Substitutions in a nanobody designed against YtxJ

The target was the bacillithiol system redox-active protein YtxJ from Cytophagales.

Target sequence: MFKNLFGSGSEKKSTKSIPWETLQTAAQFGELISSSQKQPVLIFKHSTRCAVSVSVLARLEQSWEAEEMKGIKPYFLDLIRFREVSDLVAEKLKILHESPQVILVLNGEAFYEDSHYGILYEEIKAALANA

Starting nanobody (VHH), numbered sequentially along the chain: QVKLQESGGGLVQPGESLTLSCAVSVRIDSIYLMGWYRQAPGKQREMVASILSDGRTFYLDSVKGRFTVSRDNTKNTVKLQMNSLKPEDTAIYYCNAALNEDYDLYDYWGQGTQVTVSS

Folding the sequences together gives this model.
């Protein structure tokens, strides 16, 4: 049955969910890097503990337009639970860790990053258009 | 331990203005992110306005152009100027400080101040 995509996320009011891939292991990060050779990848680093991260995720999900984002692959990283993967992301992409944080990756390199309330759908969309 | 104390709430008519103030027990120039959240009856708490230590500000879309967040490092306060108030702005308003601690942002909350907009 296809309703698990909405069960553990905190999305509400939005009629559409972001189609998150999970990022929980180094192997999945390797797959992410490989995928980035063919299409932009978005990494959203989420904290289950902080009000900023909860608010930012809700706002991003509320703003998300699936048709506009068909060409990207969104990954969800619980940075509290999978800290070693969060550290790997920061190390390999050379992006200083922040919580919450969005990173856009193409060809194995980060080309856009923002954090906290600077994480905005329109800024992500603009960054993708300029890639 | 960071302590936050809100003031300035009250009952107003639509179209009127209020200024909320948040007194902070530590120097706010050392606090990475401060802001205001609100919670209306039956709704979840939502961010209204935030201000970073570098001065950048962020607003809930429905309050843009009407609300202004600012910090006064001299008085150690964060303020929310609320203009053109509407009934849907009725809520308890909470001051929040988020500090970089242990890989994450750690939240400190005030107890809230009631804002009621009625006709």
């Amino acid at each position: 049955m296809f309703k698990n995509l909405f069960g553990s996320g905190s999305e509400k009011k939005s009629t559409k969910s972001i189609p998150w891939e999970t990022l929980q292991t180094a192997a999945q990060f390797g797959e992410l890097i490989s995928s980035s050779q063919k299409q932009p990848v978005l990494i959203f680093k989420h904290s289950t503990r902080c009000a900023v991260s909860v608010s930012v995720l809700a706002r991003l999900e509320q703003s998300w337009e699936a048709e506009e984002m068909k060409g990207i692959k969104p990954y969800f990283l619980d940075l509290i639970r999978f800290r070693e993967v969060s550290d790997l992301v920061a190390e390999k992409l050379k992006i200083l860790h922040e919580s919450p944080q969005v990173i856009l990756v193409l060809n194995g390199e980060a080309f856009y990053e923002d954090s906290h309330y600077g994480i905005l759908y329109e800024e992500i969309k603009a960054a993708l258009a300029n890639a | 331990q960071v302590k936050l104390q809100e003031s300035g709430g009250g009952l107003v008519q639509p179209g009127e203005s209020l200024t909320l103030s948040c007194a902070v027990s530590v120097r706010i120039d050392s606090i990475y992110l401060m802001g205001w959240y609100r919670q209306a009856p039956g709704k979840q708490r939502e961010m209204v306005a935030s201000i970073l230590s570098d001065g950048r500000t962020f607003y809930l879309d429905s309050v843009k152009g009407r609300f202004t967040v600012s910090r006064d490092n001299t008085k150690n306060t964060v303020k929310l100027q609320m203009n053109s108030l509407k009934p849907e702005d009725t809520a308890i308003y909470y001051c929040n400080a988020a500090l970089n601690e242990d890989y994450d942002l750690y939240d400190y909350w005030g107890q809230g101040t009631q804002v009621t907009v009625s006709s």

All structures and binding outcomes described here were predicted by computation, and none was measured in an assay.

The first mutant, D104P in the binder's CDR3, sent computed binding sharply down from the starting design, which remained the reference. Asp104 had hydrogen-bonded to the target's loop residues Ser47 and Ser99 and rested against Ile80. With proline, the model found no reliable binding pose. Proline cannot form those side-chain bonds and also constrains the backbone, and either property may have mattered.

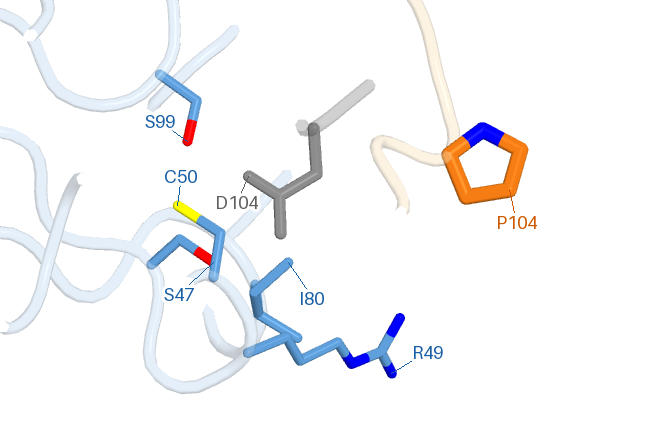
D104P overlaid on the reference pose near target Ser47, Ile80 and Ser99, with the old side chain gray, the new one orange and target residues blue. Each close-up shows one of several predicted models, with close polar atoms joined by dashes; the description keeps to bonds found in a majority of the models.

L105V, at the next CDR3 position, was predicted to be damaging. Leu105 had lain against target Cys50, Val52 and His116, whereas the shorter valine reached only Cys50. Binder Asp102 also lost its salt bridge to target Arg83, and binder Tyr103 its hydrogen bond to the backbone of target Asp87, suggesting that the disturbance spread along the loop.

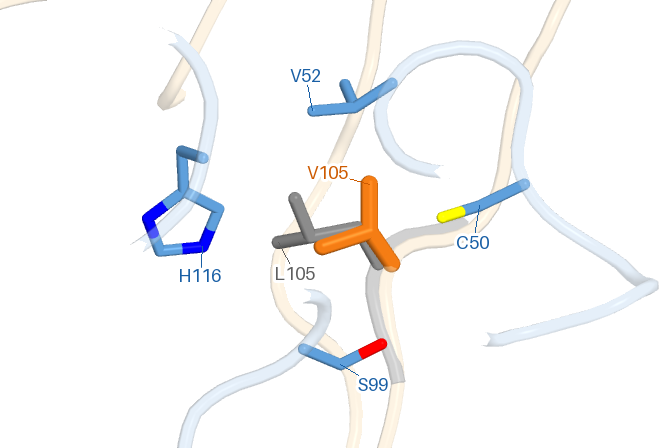
L105V beside target Cys50, Val52 and His116.

With L105I, computed binding fell steeply. Isoleucine touched the same three target residues as leucine, although the salt bridge from binder Asp102 to target Arg83 was lost. A side chain that branches next to the backbone may fit this loop poorly, but the contacts did not explain why the penalty exceeded that of valine.

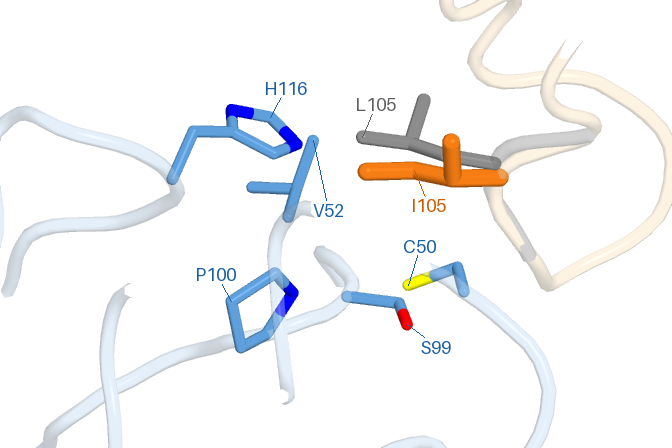
L105I with target Cys50, Val52, Pro100 and His116.

The L105F mutant was far less likely to bind, by the model. Where leucine had fitted among target Cys50, Val52 and His116, phenylalanine left the nanobody without a dependable placement. The rigid ring was probably too bulky for this spot, despite being hydrophobic.

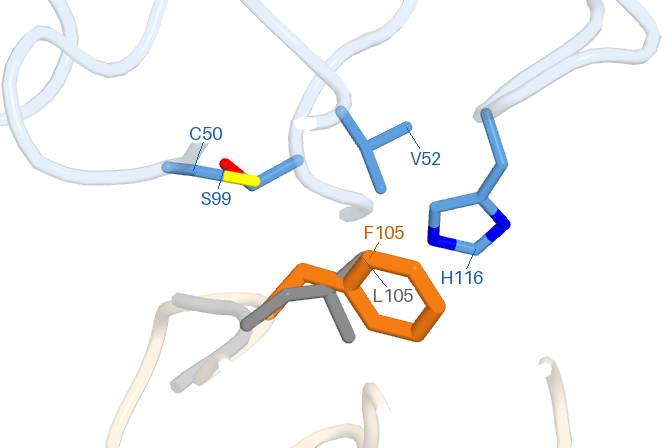
L105F near target Cys50, Val52 and His116.

N100R, also in CDR3, was predicted to be advantageous. Asn100 had made no lasting contact with the target, while arginine formed a salt bridge with Glu98 in a target loop. Its length and positive charge apparently let it engage a carboxylate that asparagine could not. This mutant became the reference, and Arg100 was carried forward.

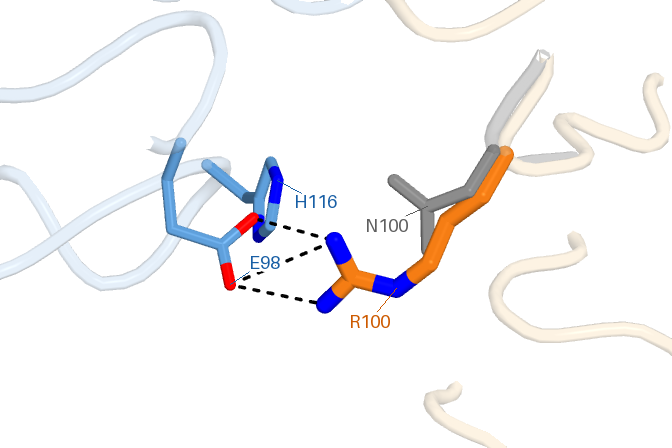
N100R with target Glu98 and His116.

L105I, repeated on the new reference, lowered computed binding. This time isoleucine retained target Cys50 and His116 but lost Val52. Because leucine and isoleucine are isomers, a penalty in both backgrounds pointed to a requirement for a particular shape.

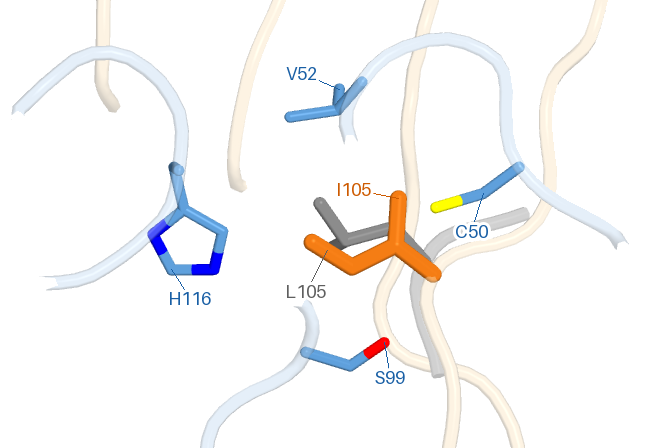
L105I in the Arg100 background, beside target Cys50, Val52 and His116.

In CDR1, Y32W was predicted to be tolerated, with no clear gain, and was not retained. Tyr32 had both leaned on target His116 and hydrogen-bonded to it, and tryptophan preserved only the packing. Elsewhere, binder Asp107 gained contact with target Cys50, while binder Tyr103 lost its bond to the target's Asp87 backbone. The hydrogen bond from Tyr32 therefore seemed dispensable.

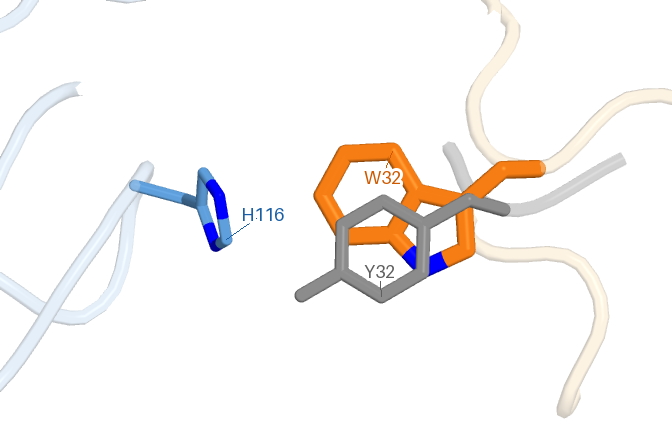
Y32W next to target His116.

D104N made the nanobody less likely to bind, by the model. Asparagine kept the hydrogen bonds to target Ser47 and Ser99 and added a contact with Ile80 that this reference lacked, so the contacts did not account for the decline. One possibility is that a charged carboxylate accepts bonds from the two serines more strongly than a neutral amide does.

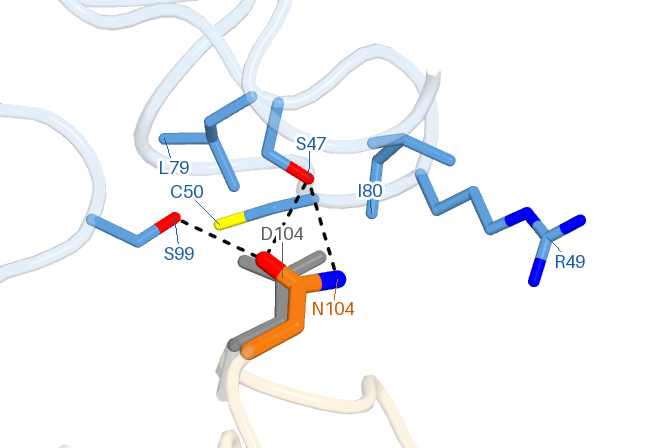
D104N among target Ser47, Ile80 and Ser99.

The CDR3 substitution Y103D was predicted to be severely damaging. Tyr103 had nestled against target Leu79, Arg83, Ser86, Asp87 and His97. It had also hydrogen-bonded to Ser86, to the side chain and backbone of Asp87 and, through its own backbone, to His97. Aspartate merely grazed His97. Binder Asp104 gave up both serine bonds and paired with target Arg83 in place of binder Asp102, and binder Asp107 picked up target Cys50. Removing the ring and placing a negative charge near target Asp87 probably dislodged an anchor for the whole loop.

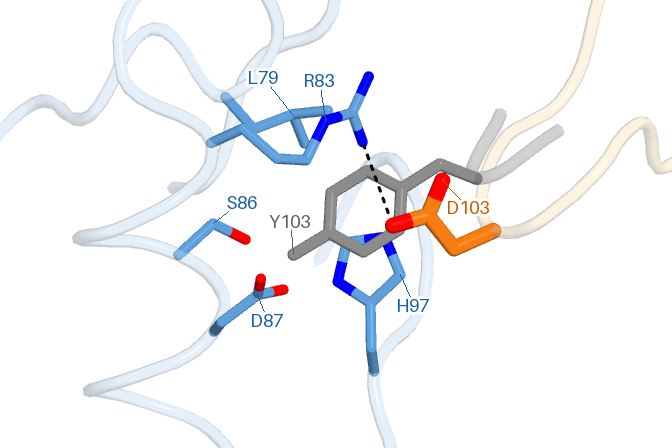
Y103D with target Leu79, Arg83, Ser86, Asp87 and His97.

Computed binding was essentially unchanged by Y32V, and the reference kept its tyrosine. Valine still touched target His116, without the hydrogen bond. Binder Leu33 gained contacts with target Val52 and His116, and binder Arg56 formed a salt bridge with target Asp114. These additions may have offset any cost of the smaller side chain.

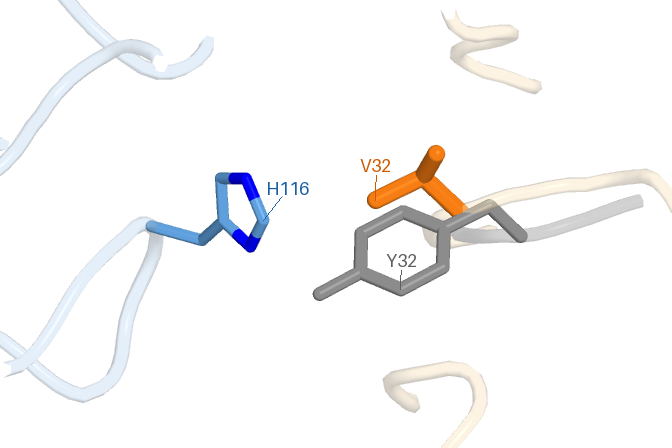
Y32V next to target His116.

D104G brought computed binding down. The hydrogen bonds to target Ser47 and Ser99 gave way to a faint contact with Ser99 alone. Binder Tyr103 also lost its bond to the target's Asp87 backbone, and binder Leu105 parted from target Val52. With no side chain, glycine presumably both removed a polar attachment and loosened its neighbors.

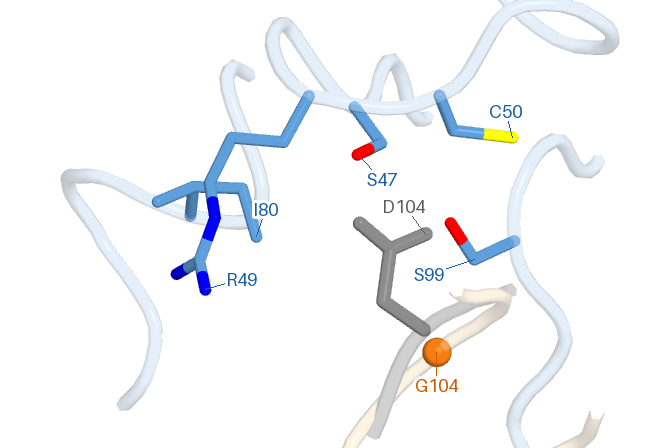
D104G near target Ser47, Ile80 and Ser99.

The model rated Y32R less likely to bind than the reference. Arginine preserved the packing and hydrogen bond with target His116 and added a salt bridge to Glu98. Binder Leu33 gained target Val52, and binder Arg56 paired with target Asp114. Binder Tyr103 lost its bond to the target's Asp87 backbone, but that loss had been tolerated in Y32W, so the contacts left the decline unexplained. A second positive charge at target Glu98, already paired with binder Arg100, may have been unfavorable.

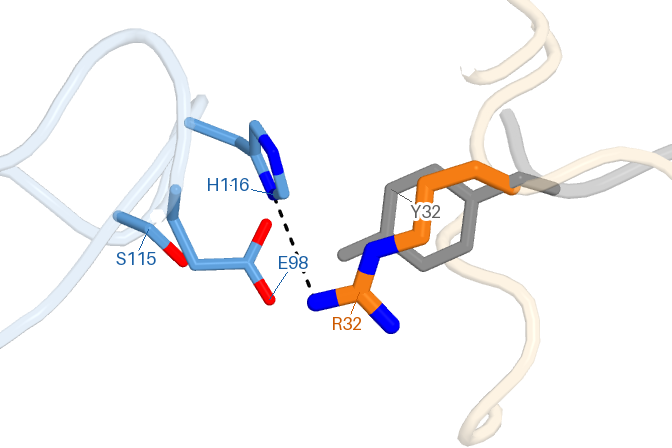
Y32R with target Glu98, Ser115 and His116.

Computed binding went up with Y106E in CDR3. Neither tyrosine nor glutamate touched the target consistently, so no direct contact explained the gain. An effect on loop conformation or overall charge was possible. The mutant, now N100R/Y106E, became the reference.

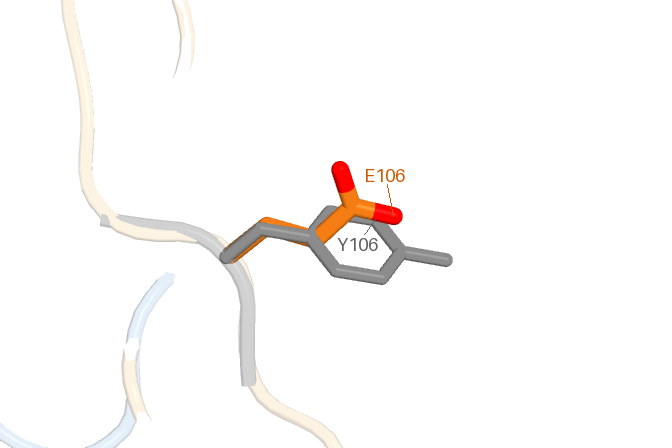
Y106E in the binder, with no target residue close enough to be drawn.

L105S was predicted to be highly damaging. In this reference Leu105 sat against target Cys50 and Val52, whereas the serine mutant could not be positioned with confidence. A small polar side chain was probably unable to cover that nonpolar surface.

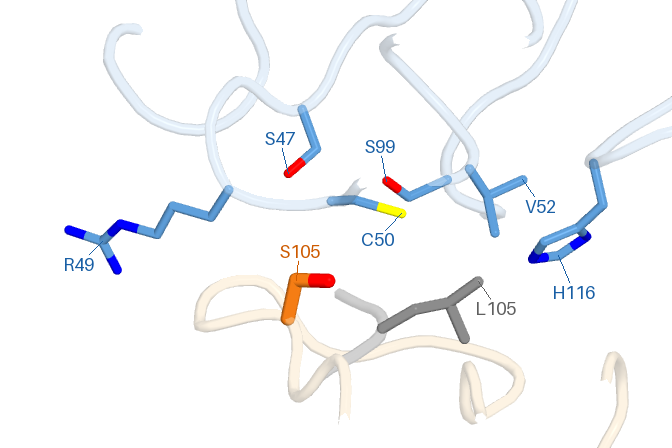
L105S near target Cys50, Val52, Ser99 and His116.

R100S reduced computed binding, so arginine was retained. The salt bridge to target Glu98 disappeared, and serine found no stable partner. Together with the original asparagine, this suggested that a short, neutral polar residue could not do the work of a long, positive one here.

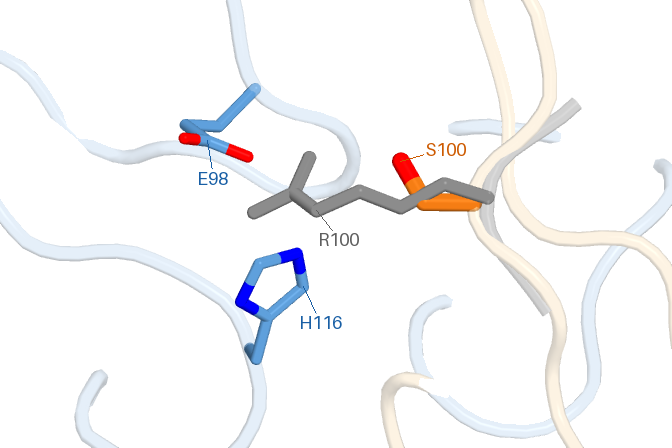
R100S with target Glu98 and His116.

The best design overall was N100R/Y106E. By the model, it was more likely to bind than the starting nanobody, and its interface was predicted with moderate confidence.

Final sequence: QVKLQESGGGLVQPGESLTLSCAVSVRIDSIYLMGWYRQAPGKQREMVASILSDGRTFYLDSVKGRFTVSRDNTKNTVKLQMNSLKPEDTAIYYCNAALREDYDLEDYWGQGTQVTVSS

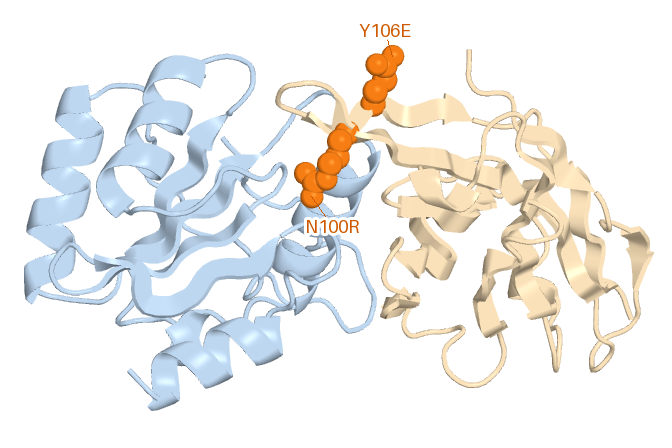
The final complex, with the target pale blue, the binder pale orange and the side chains introduced by N100R/Y106E as orange spheres.

Taken together, the predictions favored a binder that held YtxJ mainly through CDR3. They preferred tyrosine at binder position 103, supplying a ring and hydrogen bonds to the target's helical Arg83, Ser86 and Asp87, along with aspartate at 104 for target Ser47 and Ser99 and leucine at 105 for target Cys50 and Val52. Arginine at 100 added a favorable charge pair with target Glu98, and glutamate was preferred to tyrosine at 106 for reasons that remained unclear. Around this core, binder Leu33, Tyr37, Met47, Ser50 and Phe58 met target Tyr117, binder Tyr37, Asp107 and Trp109 covered target Ala51, and binder Asp102 paired with target Arg83. Those positions were never varied, so their importance was untested.

Binder position 32 was more permissive, accepting tyrosine, tryptophan or valine against target His116, although arginine was disfavored despite its extra contacts. The predictions also argued against aspartate at 103, against proline, glycine or asparagine at 104, against short neutral residues at 100, and against exchanging Leu105 for a beta-branched, aromatic or small polar side chain.